# Designing a minibinder against galectin

Target galectin: MLQLQDIHTEDWTQFGTATQKETTMSPLPVPYTEPVSLRIGSSVTIKGKPVQPFINEPQLQVDFHTAMDEVSDIAFHFQVFFGRYVAMNSRENGVWKQEVQSKNMPFEDGKEFELCISVLDNVYQVMVNGQFSYTFDHRLPQGSVKMVQVWRDISLTSMSVQN

Starting minibinder: DPRLSRRERDREMVRYYLENPDDLRLSPRVRRLFRRALRRMARDLARNGDEAYDRMLRIREIYRSADSPADLDRRLLEFLA

Predicted structure:
């Protein structure tokens, strides 16, 4: 952990890197992009931590894209407004569809989280820290997903896909 | 603090990002422009100006509404230039 208290410091978030006189686990780069192949029974596990206090309204965004390109359609858009709500949606033929919101907020200020998104027969099921938290009905075929992107205000410890 | 007025909250946000400029995940080029903008906003606030509040609101709106990292980078470069 780096402790820089001087506002004149130009770039201390390279981080973690000063780093590391001590051994630390290097976070994955954010924005993070990974090609995937998903089927019913697959899951995507994301471990991370918010990098700002919730009063600053930080966010997390996870998008399941149908191609490697950021402008491609999104089978499952999952956006967390930490401490406030979650918005879920799809982007189909370049058009955002009906947004689903949930005020369920299992994410905790200042704490690492484990987010597990499972592909079930009729829904994506989202578990946070081992607790069922959200579902999202399939709107595009789950087999159409080719890439997962994770970004916004988190540090990302790991992402893994289990098939 | 939920009891802060909106103006007090905006002042605290400017101070926060001056002390923690990397907590908003931005490309290096946008981050440099953002730091410059933050210094201007801080000077405006010190003179009891009002321009910092509108500018911070626009930055937050762009950040919230961006569709992708590339979209965010492009829109913030345009606004902060």

Every structure and outcome here reflects how a predictive model sees the interface, and none comes from an experiment.

## Helices 1 and 3

Problem: What happens when the starting binder, the first parent, receives R to M at position 9 and R to Q at position 64?

Solution: Predicted binding is essentially unchanged, and the parent stays. Binder residue 9 grazes target I55 either way. In helix 3, Q64 trades packing on target F81 for light contacts around E57 and Q59, so that packing seems dispensable.

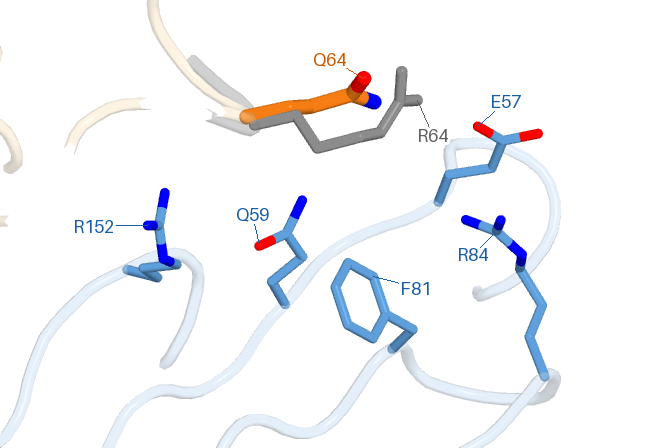
R to Q at position 64 near target E57, Q59 and F81, with the old side chain gray, the new orange and target residues blue. Throughout, dashed lines are the polar contacts of just the one model drawn; only those that persist from model to model count as bonds in the text.

## Helix 2 and the start of helix 4

Problem: How does a mutant fare with Y to F at position 17, R to K at 60, A to W at 66 and P to G at 69?

Solution: The modelled interaction gets much weaker, with no reliable pose. Binder F17 lacks the hydroxyl of Y17, which hydrogen bonds to target Q52. Glycine lacks the proline ring that rests against target P31, Q149 and W151. Either loss could matter, as could the bulky tryptophan.

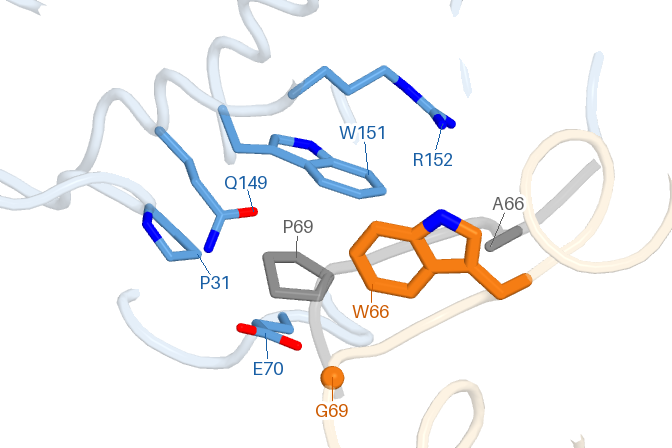
A to W at position 66 and P to G at 69, overlaid on the parent's pose near target P31, W151 and R152.

Problem: What about R to L at position 31 and R to Q at 35?

Solution: The pair is predicted to impair binding. Neither helix 2 position holds a steady target contact, before or after. The pose moves and binder R64 gains a hydrogen bond to the target's E57 backbone, but the contacts leave the decline unexplained.

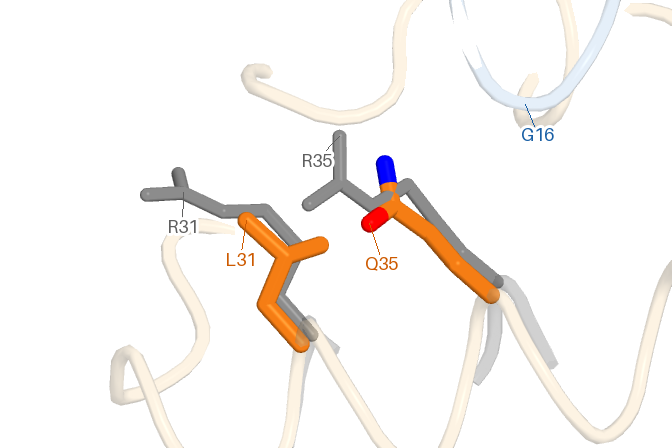
R to L at position 31 and R to Q at 35 near target G16, with the parent overlaid on the new pose.

Problem: What follows from D to Y at position 23 and P to V at 69?

Solution: Predicted binding drops sharply, and the pose becomes uncertain. The parent's loop residue D23 only brushes target V51, making P69 the likelier loss. Valine is hydrophobic but lacks proline's rigid ring.

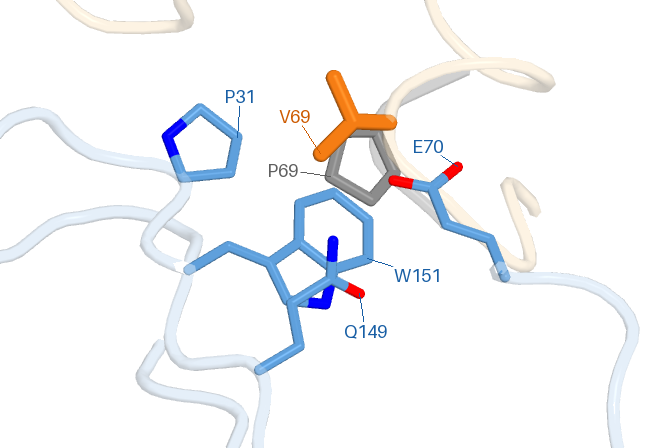
P to V at position 69 beside target P31, Q149 and W151.

Problem: And if P to V at position 69 comes with S to Q at 68?

Solution: The modelled interaction is far weaker, with no dependable pose. This mutant also replaces the short serine that hydrogen bonds to target E70. All three mutants lacking binder P69 lose their pose, suggesting that it anchors helix 4, though it never changes alone.

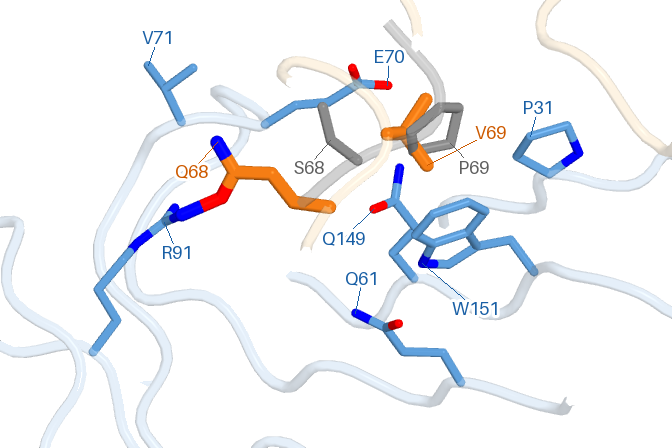
S to Q at position 68 and P to V at 69 near target P31, E70 and W151.

## Helix 3 and the loops

Problem: What do Y to Q at position 63 and S to T at 68 do?

Solution: They are predicted to improve binding, and this mutant becomes the parent. Binder Q63 keeps its backbone hydrogen bond to target R152 but gives up tyrosine's contacts with D153. T68 preserves the hydrogen bond and packing with target E70. In the shifted pose, binder R60 forms a salt bridge with D153, R64 bonds to the target's N56 backbone, and R25 packs against target V51. The smaller glutamine may make room for R60, though neither mutation is tested separately.

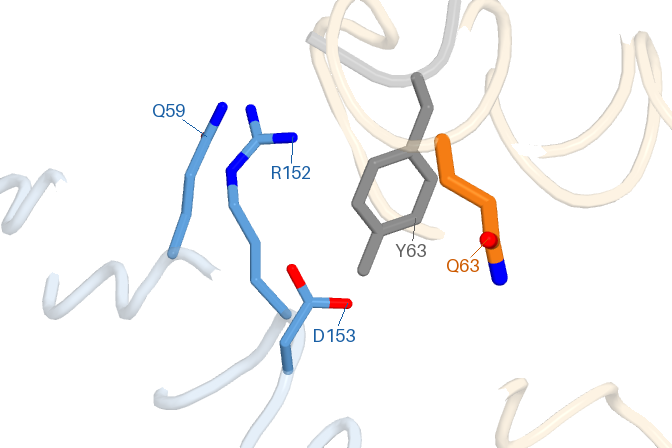
Y to Q at position 63 beside target Q59, R152 and D153.

Problem: Do D to G at position 22 and E to A at 78 make a difference?

Solution: Predicted binding stays level, so neither is kept. Neither original residue steadily touches the target. The pose shifts and binder P21, G22 and R31 meet target F15, without apparent benefit.

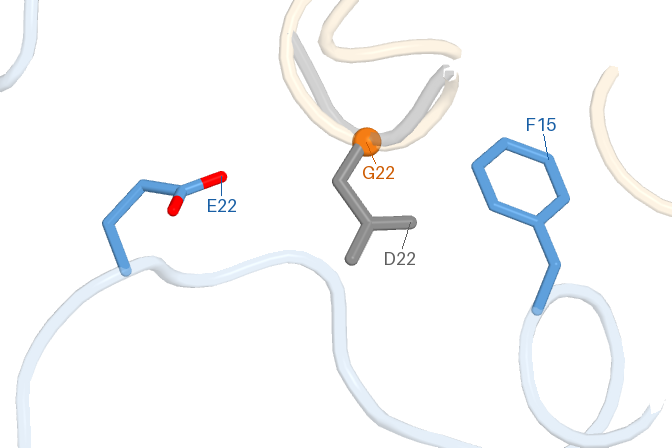
D to G at position 22 near target F15 and E22, with the parent overlaid on the new pose.

Problem: What is the effect of Y to F at position 17, R to K at 39, R to K at 60 and Q to I at 63?

Solution: The set is predicted to impair binding severely, leaving no trustworthy pose. Binder Y17 again loses its hydroxyl. Lysine keeps R60's charge but lacks the broad guanidinium group, which may be needed to reach both target D153 and the E57 backbone. The individual effects cannot be separated.

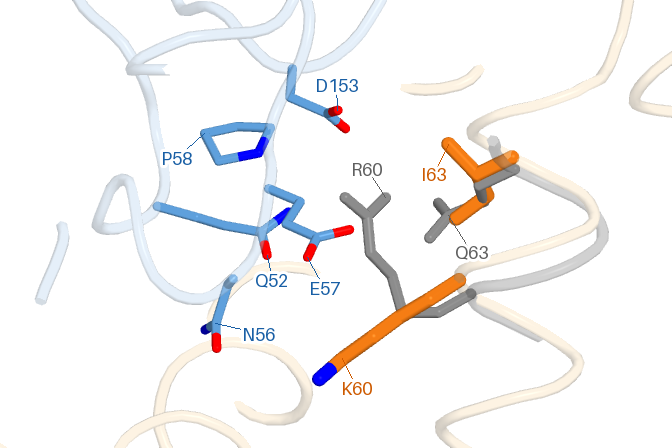
R to K at position 60 and Q to I at 63 near target N56, E57 and D153.

Problem: Where do R to N at position 31, F to I at 34, A to Q at 46 and R to N at 64 lead?

Solution: The modelled interaction gets much weaker. Short, neutral N64 loses the binder's salt bridge with target E57 and its bond to the N56 backbone, while binder R25 slides from target V51 to V30. Glutamine at 64 was tolerated in the starting design, so arginine may matter more in this pose. The three helix 2 mutations could also act indirectly.

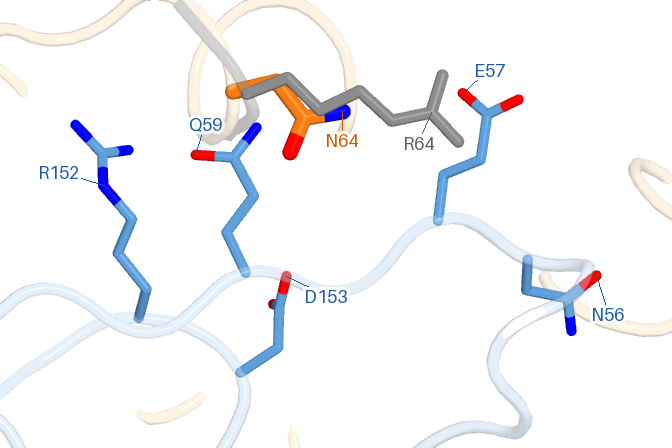
R to N at position 64 among target N56, E57 and R152.

## Around target W151 and V51

Problem: What comes of L to G at position 18, A to L at 42, D to E at 67 and L to A at 72?

Solution: The modelled interaction gets stronger, and all four pass into the new parent. Binder E67 reaches beyond target W151 to lightly touch Q61, R91 and W96, where its charge may complement the arginine. A72 loses a faint W151 contact, and positions 18 and 42 have no steady contacts. As the pose adjusts, binder R64 loses its salt bridge with target E57 and gains a backbone hydrogen bond with R152. No single mutation can claim the gain.

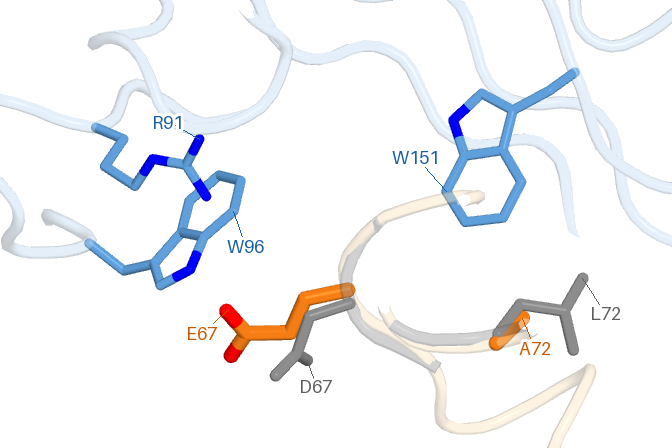
D to E at position 67 and L to A at 72 near target R91, W96 and W151.

Problem: How about Y to E at position 16, R to L at 31, R to Y at 39 and E to Q at 67?

Solution: Predicted binding falls steeply. The parent's Y16 bonds to the target's V51 backbone and lies against Q52, P53 and N56, whereas glutamate, with no ring, only skims that patch. Binder Q67 no longer touches target R91, and R64 loses its bond with target R152.

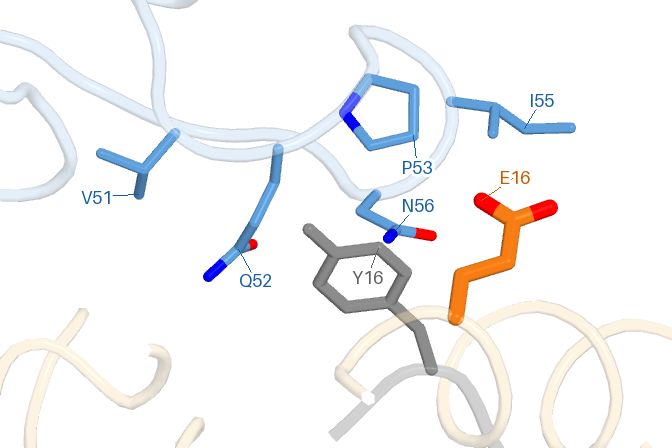
Y to E at position 16 beside target V51, Q52, P53 and N56.

Problem: What changes with D to Q at position 23 and E to S at 67?

Solution: The modelled interaction gets weaker. Binder Q23 still brushes target V51, but S67 no longer reaches target R91 or W96. This fits a preference for a long acidic side chain there, although the contacts are light.

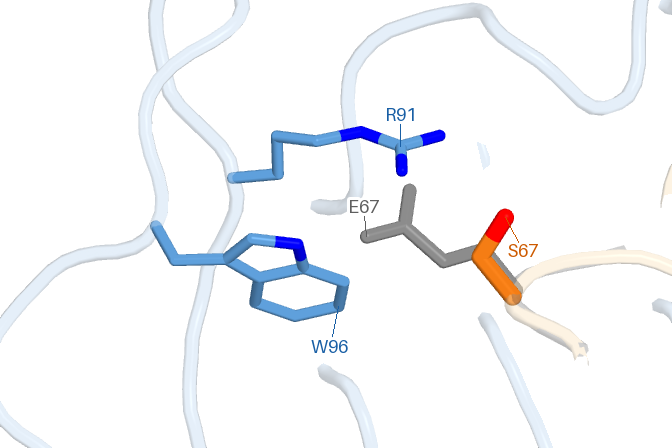
E to S at position 67 near target R91 and W96.

Problem: How does the binder respond to R to G at position 25, Q to K at 63, A to S at 66 and T to S at 68?

Solution: These mutations are predicted to impair binding greatly. Binder residues 63, 66 and 68 keep their hydrogen bonds, but G25 has no side chain to pack on target V51. The pose moves, pulling binder Y16 off target Q52 and P53 and breaking R60's salt bridge with D153. New bonds to target N56 and E57 apparently cannot compensate.

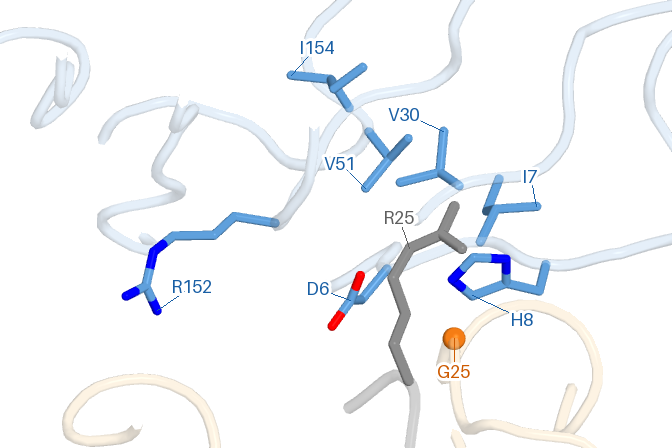
R to G at position 25 near target V30, V51 and R152.

## Helix 1 and its partners

Problem: What results from M to L at position 13, Y to H at 17, R to Y at 39 and A to L at 70?

Solution: Predicted binding is much weaker. Yet binder L13 and H17 retain their contacts with target N56 and Q52, binder L70 adds packing on target E70, and Y39 has no steady contact. The pose shifts, but the contacts offer no clear cause.

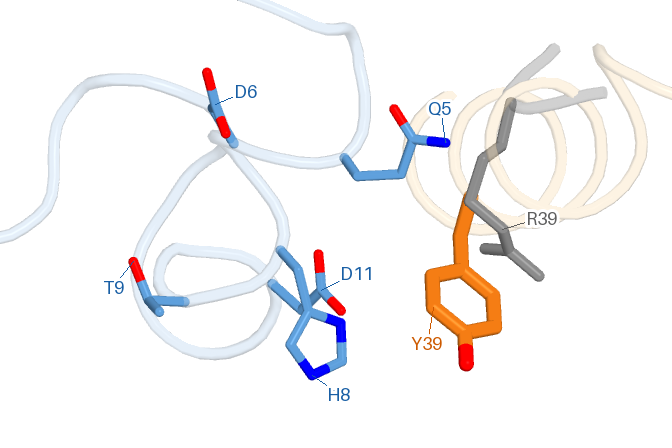
R to Y at position 39 near target D6, H8 and D11.

Problem: What if the mutations are R to L at position 9 and E to I at 67?

Solution: The modelled interaction weakens drastically, and no pose is convincing. In this parent, binder R9 forms a salt bridge with target E57, unlike in the starting design, where methionine was tolerated. Leucine cannot make that bridge, and isoleucine removes the charge near target R91. Both losses may contribute.

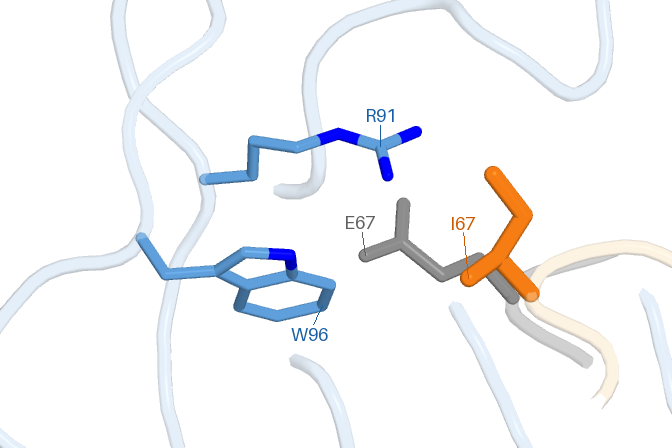
E to I at position 67 near target R91 and W96.

Problem: What happens with L to I at position 4, E to P at 12, R to L at 31 and L to R at 42?

Solution: This mutant is predicted to impair binding heavily. Binder residues 4 and 12 lose faint contacts with target I55, Y16 leaves target Q52 and P53, and R64 loses its bond with target R152. Proline may distort helix 1, though the other mutations could share the blame.

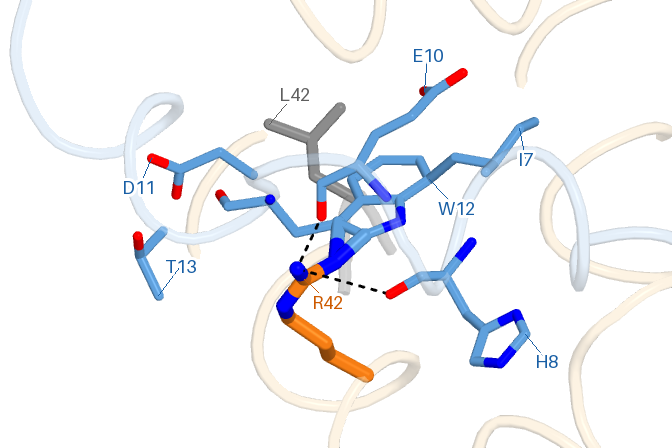
L to R at position 42 near target H8, D11 and W12, with the parent overlaid on the new pose.

## What this galectin wants

The best design carries G18, L42, Q63, E67, T68 and A72. It is predicted to bind far better than the start, with a confidently modelled interface.

Final minibinder: DPRLSRRERDREMVRYYGENPDDLRLSPRVRRLFRRALRRMLRDLARNGDEAYDRMLRIREIQRSAETPADADRRLLEFLA

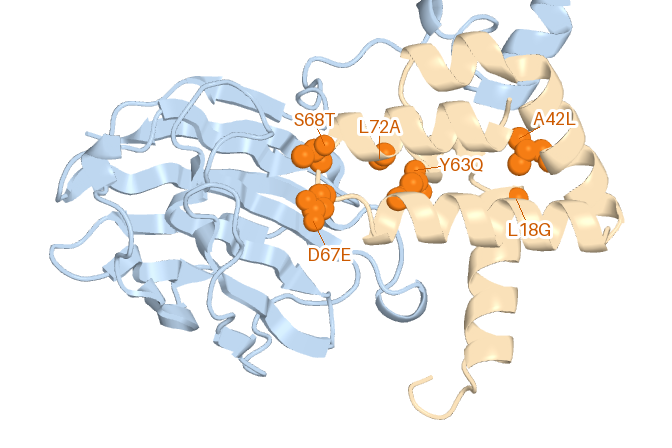
The final complex, with the target pale blue, the binder pale orange and side chains that differ from the start as orange spheres.

The predictions favor binder tyrosines at 16 and 17 against target V51 to P53, with M13 packing on N56 and R25 on V51. They favor arginines at 9 and 60 to pair with target E57 and D153, and at 64 to reach the N56 backbone. Binder Q63, R64 and A66 hold target R152 through backbone hydrogen bonds. Further along, the preference is for glutamate at 67 near target R91, a small hydroxyl side chain at 68 beside target E70, and proline at 69 against target P31, Q149 and W151.

Since mutations always come in groups, these preferences are inferences. The predictions argue against replacing binder P69, stripping the ring from Y16, neutralizing E67 or placing proline within helix 1. They also urge caution in helix 2, since every mutant that replaces R31 has weaker predicted binding, even though that residue has no steady target contact in the parents.